# Fitting a nanobody to the mixed surface of TFB5

A surface that mixes greasy and charged side chains sets a binder two competing tasks: excluding water from the nonpolar patches, and leaving no charge buried without a partner. The site considered here, on the general transcription and DNA repair factor IIH subunit TFB5 from Pezizomycotina, posed this problem across a strand, a loop and neighboring helices. All structures and binding effects below were computed, and however plausible, none was measured.

Target sequence: MPRAVKEIHQSTGVLIECDPSIKAIILKIDKDSGHGYIVEDLDDETLVVKEPKLAELKLRLEKILERTQMLEKDEESDPENPG

Starting nanobody (VHH): QVQLVESGGGLVQAGDSLRLSCAASGRTSNLYSMAWFRQAPGKEREFVAAINLRSGRTYYADSVRGRFTISKDNAKNTVNLRMNSLKSEDTAIYYCAAGLLTVGDPSGLSIGMNYWGQGTQVTVSS

Predicted structure:
């Protein structure tokens, strides 16, 4: 049976939607933490996460993206390294 | 990194309409939602309206439902807030925000937003 949002109604979780590339990062965060964040993986853009963990997840995601954006900035715009 | 720039704020009379705009620039391809929040003097920032950039679904605080309309400009990474029937209690600094995800209950939204604008003042005189 396909899993639907209403089948998760009794979980202590919050539904989130995001781009698949962001979801992949969230899945990695969850795996690295010993599965501390995700209640249910629904589809390519949708997850259920533990409500008390949402603020913490947001912070970790922001840090990872900040690091990635810094790396891309160095590769795209560095005058000393015009690759 | 994403930069958000609000425009369209100003001084208006009660009953007037006003249109705010928010332009997103930088690495915008992963943005999933954009929203407006507001903060009146001595109060906490509160949710006003949000839009899912993929589906176009919109969300509104009860205090503005039926009066305010959020929309996106498909040709740009821009969202607009049309504010009709303005009241003195709508006086606030209005902030644009953008997020990499949408939370199923938008009432808790500031936790879900990743980027914030500088704010634009809206003042409604009686």
């Amino acid at each position: 049976m396909p899993r639907a949002v209403k089948e998760i109604h009794q979980s202590t979780g919050v539904l989130i939607e995001c781009d698949p590339s962001i979801k992949a990062i969230i899945l990695k965060i969850d795996k690295d933490s010993g599965h501390g964040y995700i209640v249910e993986d629904l589809d390519d853009e949708t997850l259920v996460v533990k409500e008390p963990k949402l603020a913490e997840l947001k912070l970790r995601l922001e840090k990872i993206l900040e690091r990635t954006q810094m790396l891309e900035k160095d590769e795209e715009s560095d005058p000393e390294n015009p690759g | 990194q994403v930069q958000l720039v609000e425009s369209g704020g100003g001084l208006v009379q009660a009953g007037d309409s006003l249109r705010l705009s928010c332009a997103a620039s930088g690495r915008t391809s992963n943005l999933y939602s954009m929203a407006w929040f507001r903060q009146a003097p001595g109060k906490e920032r509160e949710f006003v309206a949000a839009i899912n950039l993929r589906s176009g679904r919109t969300y509104y605080a009860d205090s503005v439902r039926g009066r305010f309309t959020i929309s996106k400009d498909n040709a740009k990474n821009t969202v607009n807030l049309r504010m009709n029937s303005l009241k003195s209690e709508d006086t606030a600094i209005y902030y644009c925000a953008a997020g990499l995800l949408t939370v199923g209950d938008p009432s808790g939204l500031s936790i879900g937003m990743n980027y914030w604008g500088q704010g634009t003042q809206v003042t409604v005189s009686s």

Residues are numbered sequentially along each chain, without an antibody numbering scheme. Every swap was made in the binder, and each mutant was built on and compared with the incumbent, the best design so far. The starting nanobody, which could not be placed reliably on the target, was the first incumbent.

## 1. N30W

The predicted binding call for N30W was essentially no change. The new CDR1 tryptophan lay against target S21, I22 and L65, a reasonable setting for a large ring. The mutant thus had a definable pose, but that brought no clear advantage, and the swap was not kept.

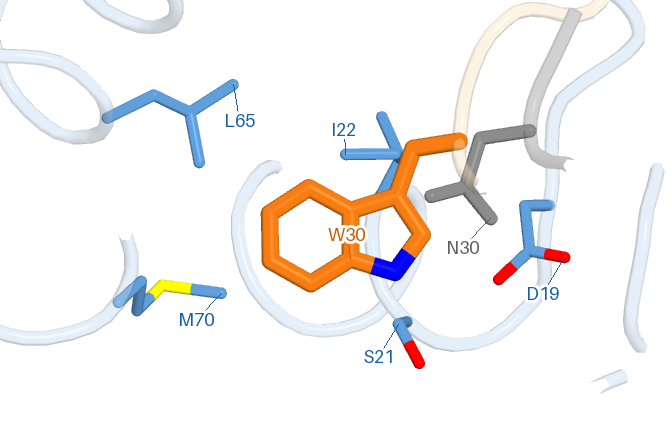
N30W near target S21, I22 and L65, with the old side chain gray, the new one orange and target residues blue. Throughout, dashed lines are the polar contacts of just the one model drawn; the description keeps to bonds found in a majority of the models.

## 2. V103I + N114D

The binder was changed by V103I + N114D, with little net effect on predicted binding. These CDR3 swaps enlarged a branched side chain and turned an amide into an acid. The pose remained uncertain, and both were dropped.

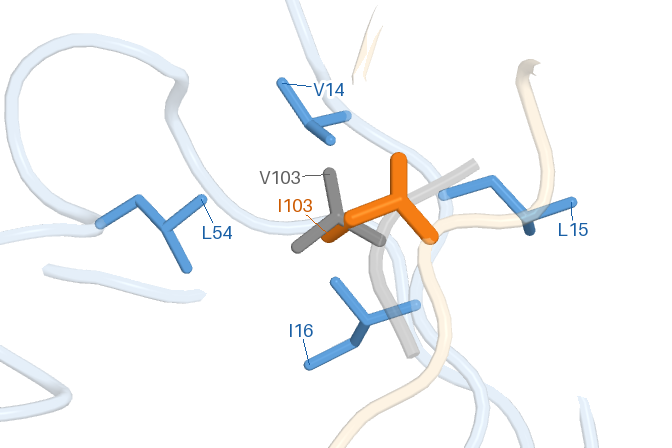
V103I with target V14, L15, I16 and L54.

## 3. R54M + I111V

Relative to the incumbent, R54M + I111V scarcely altered the modelled association. Removing a positive charge from CDR2 and a methyl group from CDR3 left the placement unresolved, and neither swap was retained.

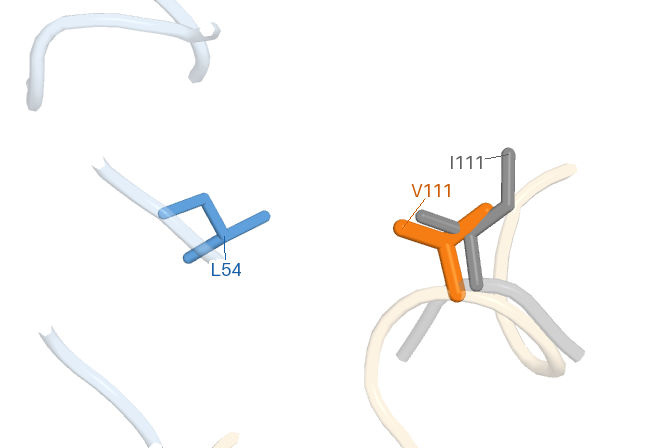
I111V near target L54, with the old binder laid onto the new pose.

## 4. Y32F + L101I

Y32F + L101I left predicted binding about the same. In CDR1, F32 rested against target E17, C18 and D19, while I101 in CDR3 met target I16 and C18. These plausible contacts along the strand and loop did not displace the incumbent.

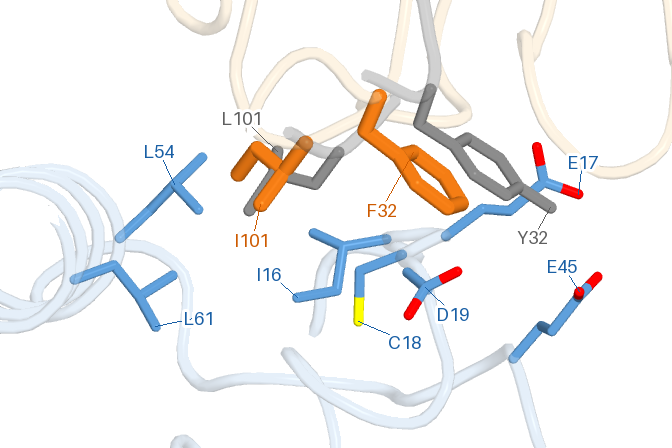
Y32F + L101I with target I16, E17, C18 and D19.

## 5. R27K

For R27K, the computed call was no appreciable change. The CDR1 lysine formed a salt bridge with target E72. Arginine carries the same charge, so the swap may have offered little that was new, and R27 stayed.

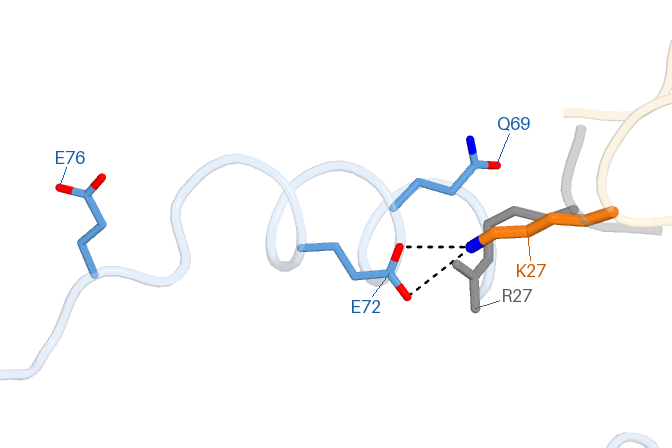
R27K with target Q69, E72 and E76.

## 6. I111S

I111S put a small polar residue into CDR3, with no clear consequence for expected binding. It was not kept. Since neither version had a trustworthy pose, the tie revealed little about what this position needed.

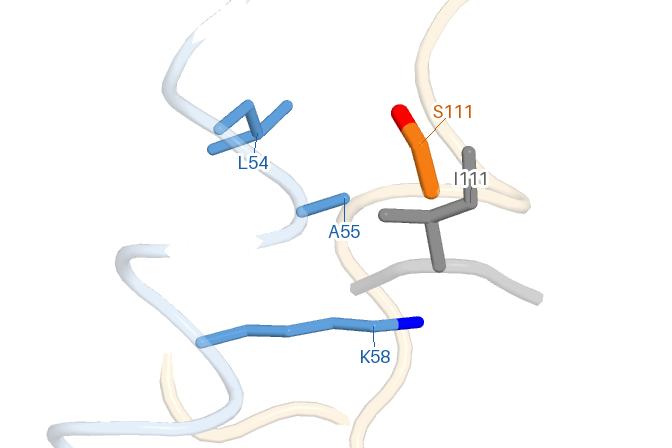
I111S with target L54, A55 and K58.

## 7. R27Y + L100E + N114D

Compared with the incumbent, R27Y + L100E + N114D weakened the predicted association and was discarded. No dependable contacts were available to explain this. The swaps removed a positive charge and added two negative ones, possibly a poor match for a site rich in acids.

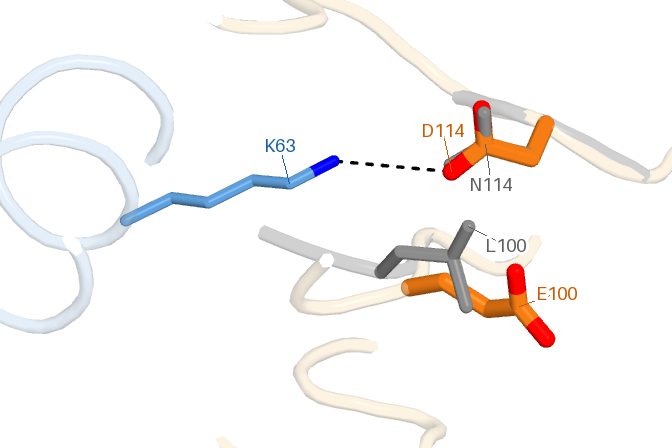
L100E + N114D with target K63, the old binder laid onto the new pose.

## 8. Y32T + L100T + G104P

Y32T + L100T + G104P weakened modelled binding and was set aside. Two large side chains became threonines, and proline constrained the CDR3 backbone. Lost nonpolar surface or an altered loop could have been responsible, but the uncertain pose left the question open.

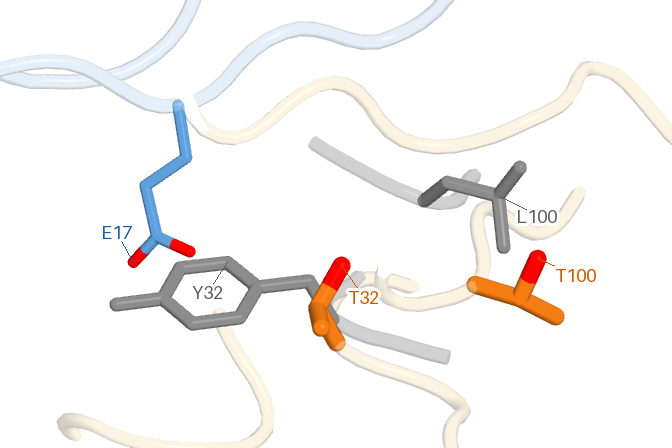
Y32T + L100T with target E17, the old binder laid onto the new pose.

## 9. L101P + S110R

The predicted call for L101P + S110R was a loss, so the incumbent stood. Proline removed a backbone hydrogen-bond donor from CDR3, and arginine added bulk and charge. Without a credible pose, neither could be singled out.

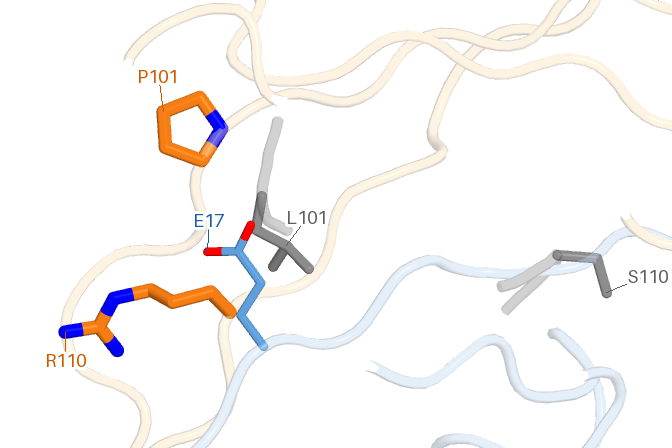
L101P + S110R with target E17, the old binder laid onto the new pose.

## 10. L101A + T102D

CDR3 was changed by L101A + T102D, and predicted binding was impaired. The placement was again unreliable, and the pair was dropped. Like the previous three mutants, this one gave up leucine 100 or 101, hinting that the stretch benefited from hydrophobic side chains.

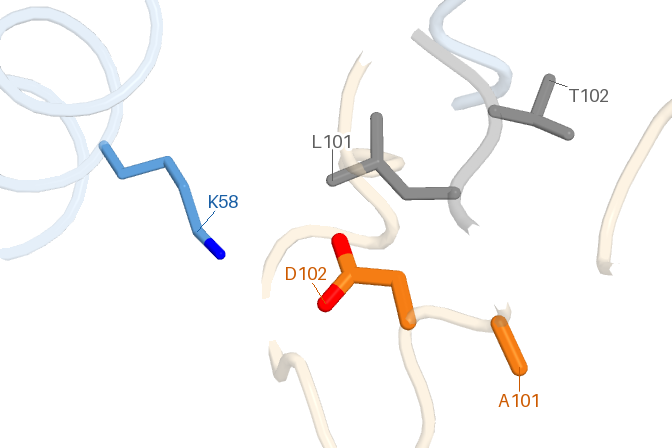
L101A + T102D with target K58, the old binder laid onto the new pose.

## 11. Y32V

Relative to the incumbent, Y32V hardly altered the computed association and was not adopted. Valine touched only target C18, whereas the phenylalanine of mutant 4 had also reached E17 and D19. That difference in reach did not show in the outcomes.

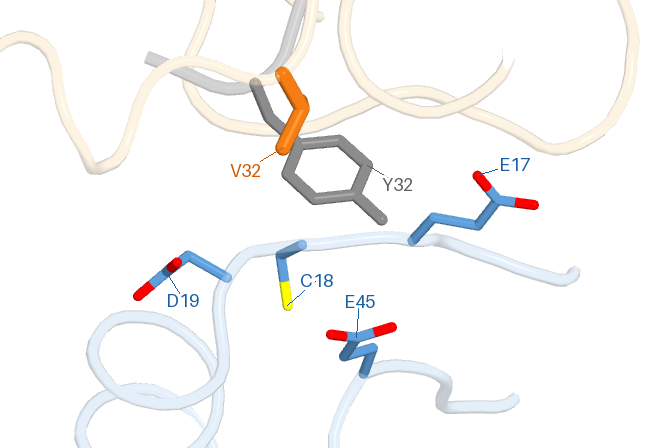
Y32V with target E17, C18 and D19.

## 12. R54Y

R54Y left expected binding roughly unchanged. Exchanging the CDR2 charge for an aromatic ring did not settle the pose, and the starting nanobody remained the incumbent.

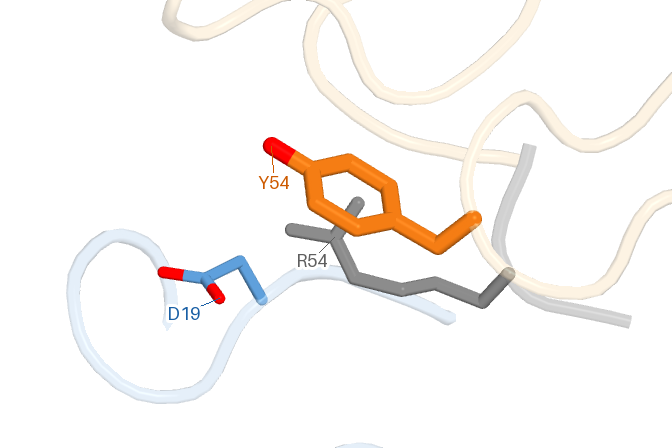
R54Y with target D19.

## 13. G104L

The predicted binding call for G104L was a large gain, and this mutant became the incumbent. The complex now had a well-defined pose, in which L104 of CDR3 made a backbone-to-backbone hydrogen bond with target L15 and laid its side chain against L15 and E17. The backbone of binder T102 bonded likewise to target E17, suggesting that CDR3 paired with the target's strand.

Glycine is very flexible and offers no side chain to bury. Leucine probably both favored an extended backbone and supplied a nonpolar cover for the pairing.

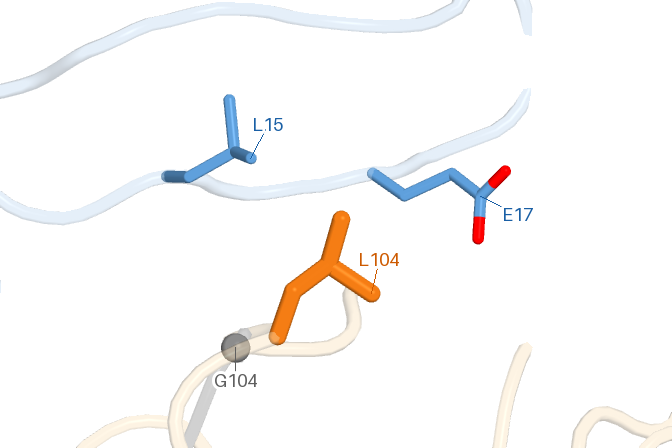
G104L with target L15 and E17.

## 14. L101Y + G112Q + N114E

The binder was changed by L101Y + G112Q + N114E, and a severe impairment of predicted binding followed. The pose became unreliable, and the swaps were rejected. In the incumbent, L101 had contacted target I16, G112 had grazed K58, and N114 had lain against K58 and E62, hydrogen-bonding to the latter. Larger residues at 101 and 112 may have crowded the interface, and E114 may have repelled target E62, but these effects could not be separated.

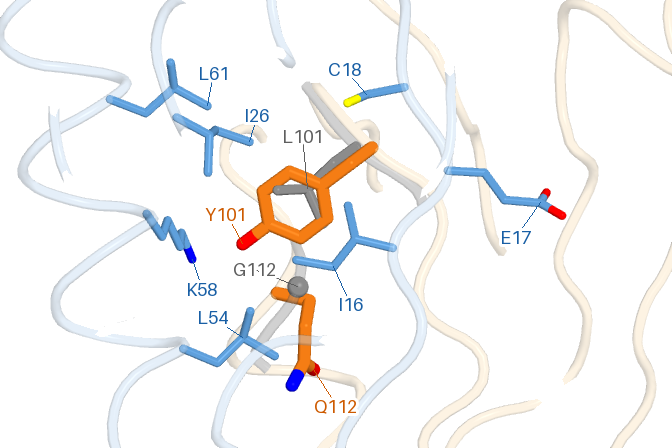
L101Y + G112Q with target I16, C18, L54 and K58.

## 15. Y32Q + G112Y

Against the incumbent, Y32Q + G112Y greatly weakened the modelled association and was discarded. Y32 had hydrogen-bonded to target E17 and covered E17, C18 and D19, but the mutant had no dependable placement. Losing the ring may have mattered. However, this mutant and the last both replaced G112, so there may have been little room beside target K58.

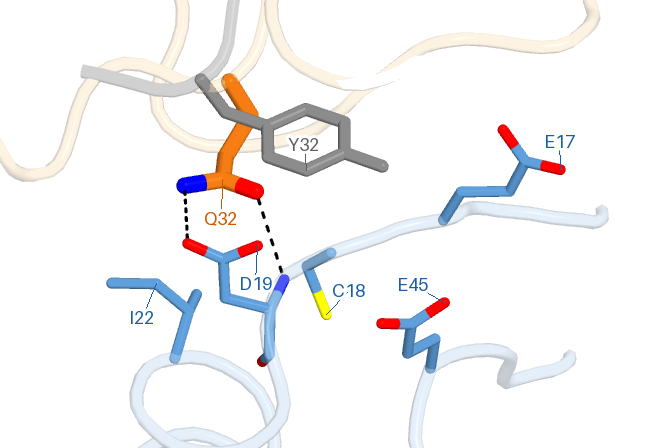
Y32Q with target E17, C18 and D19.

## 16. L101I

L101I weakened predicted binding and was not kept. Isoleucine retained leucine's contact with target I16 and added C18, but the pose shifted and binder Y32 lost its hydrogen bond to target E17. Branching closer to the backbone may have disturbed the fit in this setting, although the same swap had been tolerated in mutant 4.

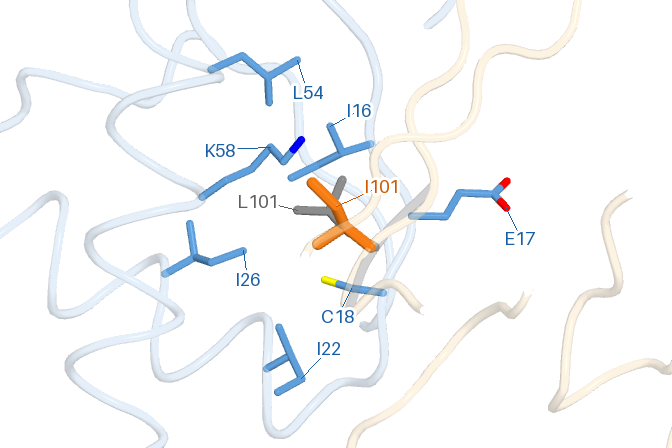
L101I with target I16, E17 and C18.

## 17. L101I + T102L

For L101I + T102L, the computed call was a gain, making this the new incumbent. I101 again met target I16 and C18, and the Y32 hydrogen bond was again lost. L102 preserved threonine's backbone bond to target E17. Further along, binder V103 gained contact with target V14 and I16, and binder D105 with V14.

Comparison with mutant 16 credited the improvement to T102L, at least alongside I101. The leucine made no new target contact itself, so it may have acted indirectly, by seating CDR3 better along the strand.

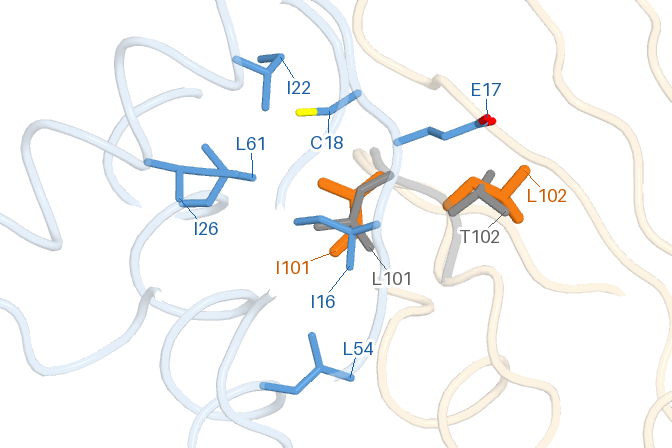
L101I + T102L with target I16, E17 and C18.

## 18. Y32F + G108K + N114S

The binder was changed by Y32F + G108K + N114S, with an enhancement of predicted binding, and all three were carried forward. F32 kept the ring's contacts with target E17, C18 and D19, shedding a hydroxyl that no longer bonded to E17. Where G108 had only brushed target L54, K108 reached V14 and E51, while binder V103 and D105 lost touch with V14. N114 had rested on target K58, whereas S114 contacted and hydrogen-bonded to E62.

Lysine's long hydrocarbon stem and charged tip plausibly suited a valine beside a glutamate, and serine supplied a donor to an acid. Their individual contributions remained unknown.

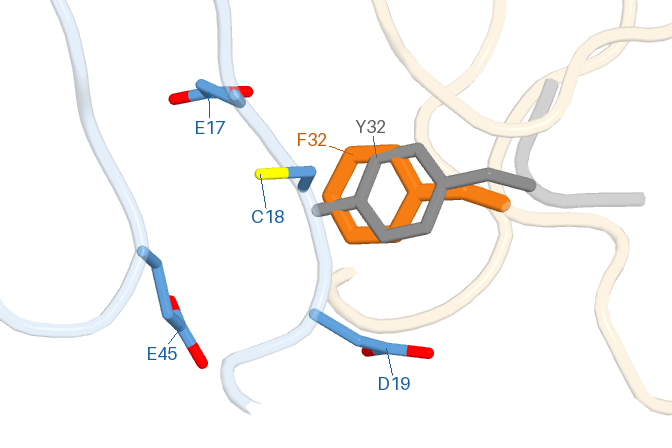
Y32F with target E17, C18 and D19.

## 19. L102K + V103I

Relative to the incumbent, L102K + V103I sharply weakened the predicted association and was rejected. K102 kept the backbone bond to target E17. V103 had touched target I16 and L54, but I103 met only L54, and binder L104 lost contact with E17. Isoleucine may have been too large for the space, or lysine may have unsettled the loop. Either way, preserving that backbone bond was not enough.

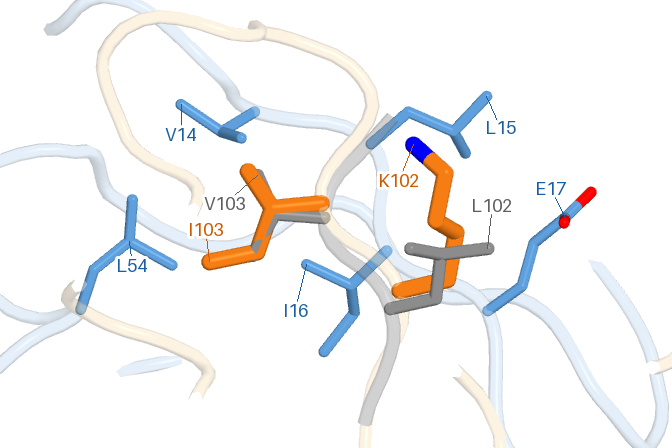
L102K + V103I with target I16, E17 and L54.

## What the predictions favor

The best design was mutant 18, carrying Y32F + L101I + T102L + G104L + G108K + N114S. Its interface was modelled with confidence, and its predicted binding far exceeded that of the start.

Final sequence: QVQLVESGGGLVQAGDSLRLSCAASGRTSNLFSMAWFRQAPGKEREFVAAINLRSGRTYYADSVRGRFTISKDNAKNTVNLRMNSLKSEDTAIYYCAAGLILVLDPSKLSIGMSYWGQGTQVTVSS

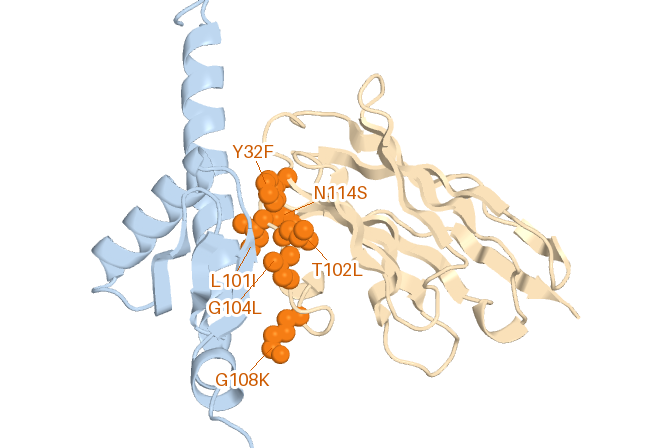
The whole final complex, with the target pale blue, the binder pale orange and side chains that differ from the start as orange spheres.

The predictions favored a hydrophobic CDR3 stretch running along the target's strand. Binder L102 and L104 bonded through their backbones to target E17 and L15, and leucine at 104 had the clearest support of any single swap. Binder I101 met target C18, while V103 fitted against I16 and L54. On the helical side, binder L100 covered target L61, E62 and L65, and I111 covered L54 and A55. The backbones of binder I111 and M113 hydrogen-bonded to target K58.

Around this core, the favored design met the target's acids with donors and positive charges. Binder N52 and R57 engaged target E17, R54 paired with D19, K108 lay against E51, and S114 bonded to E62. Binder R27 hydrogen-bonded to target Q69, and the ring of F32 covered E17 through D19. Many of these roles were read from the model without being tested singly.

The predictions argued against charged residues or proline within positions 100 to 104, bulk at 112 and an extra methyl at 103, though each warning came from combined swaps. They favored nonpolar side chains of closely matched size along the strand, with isoleucine at 101 accompanied by leucine at 102, and polar partners around the rim.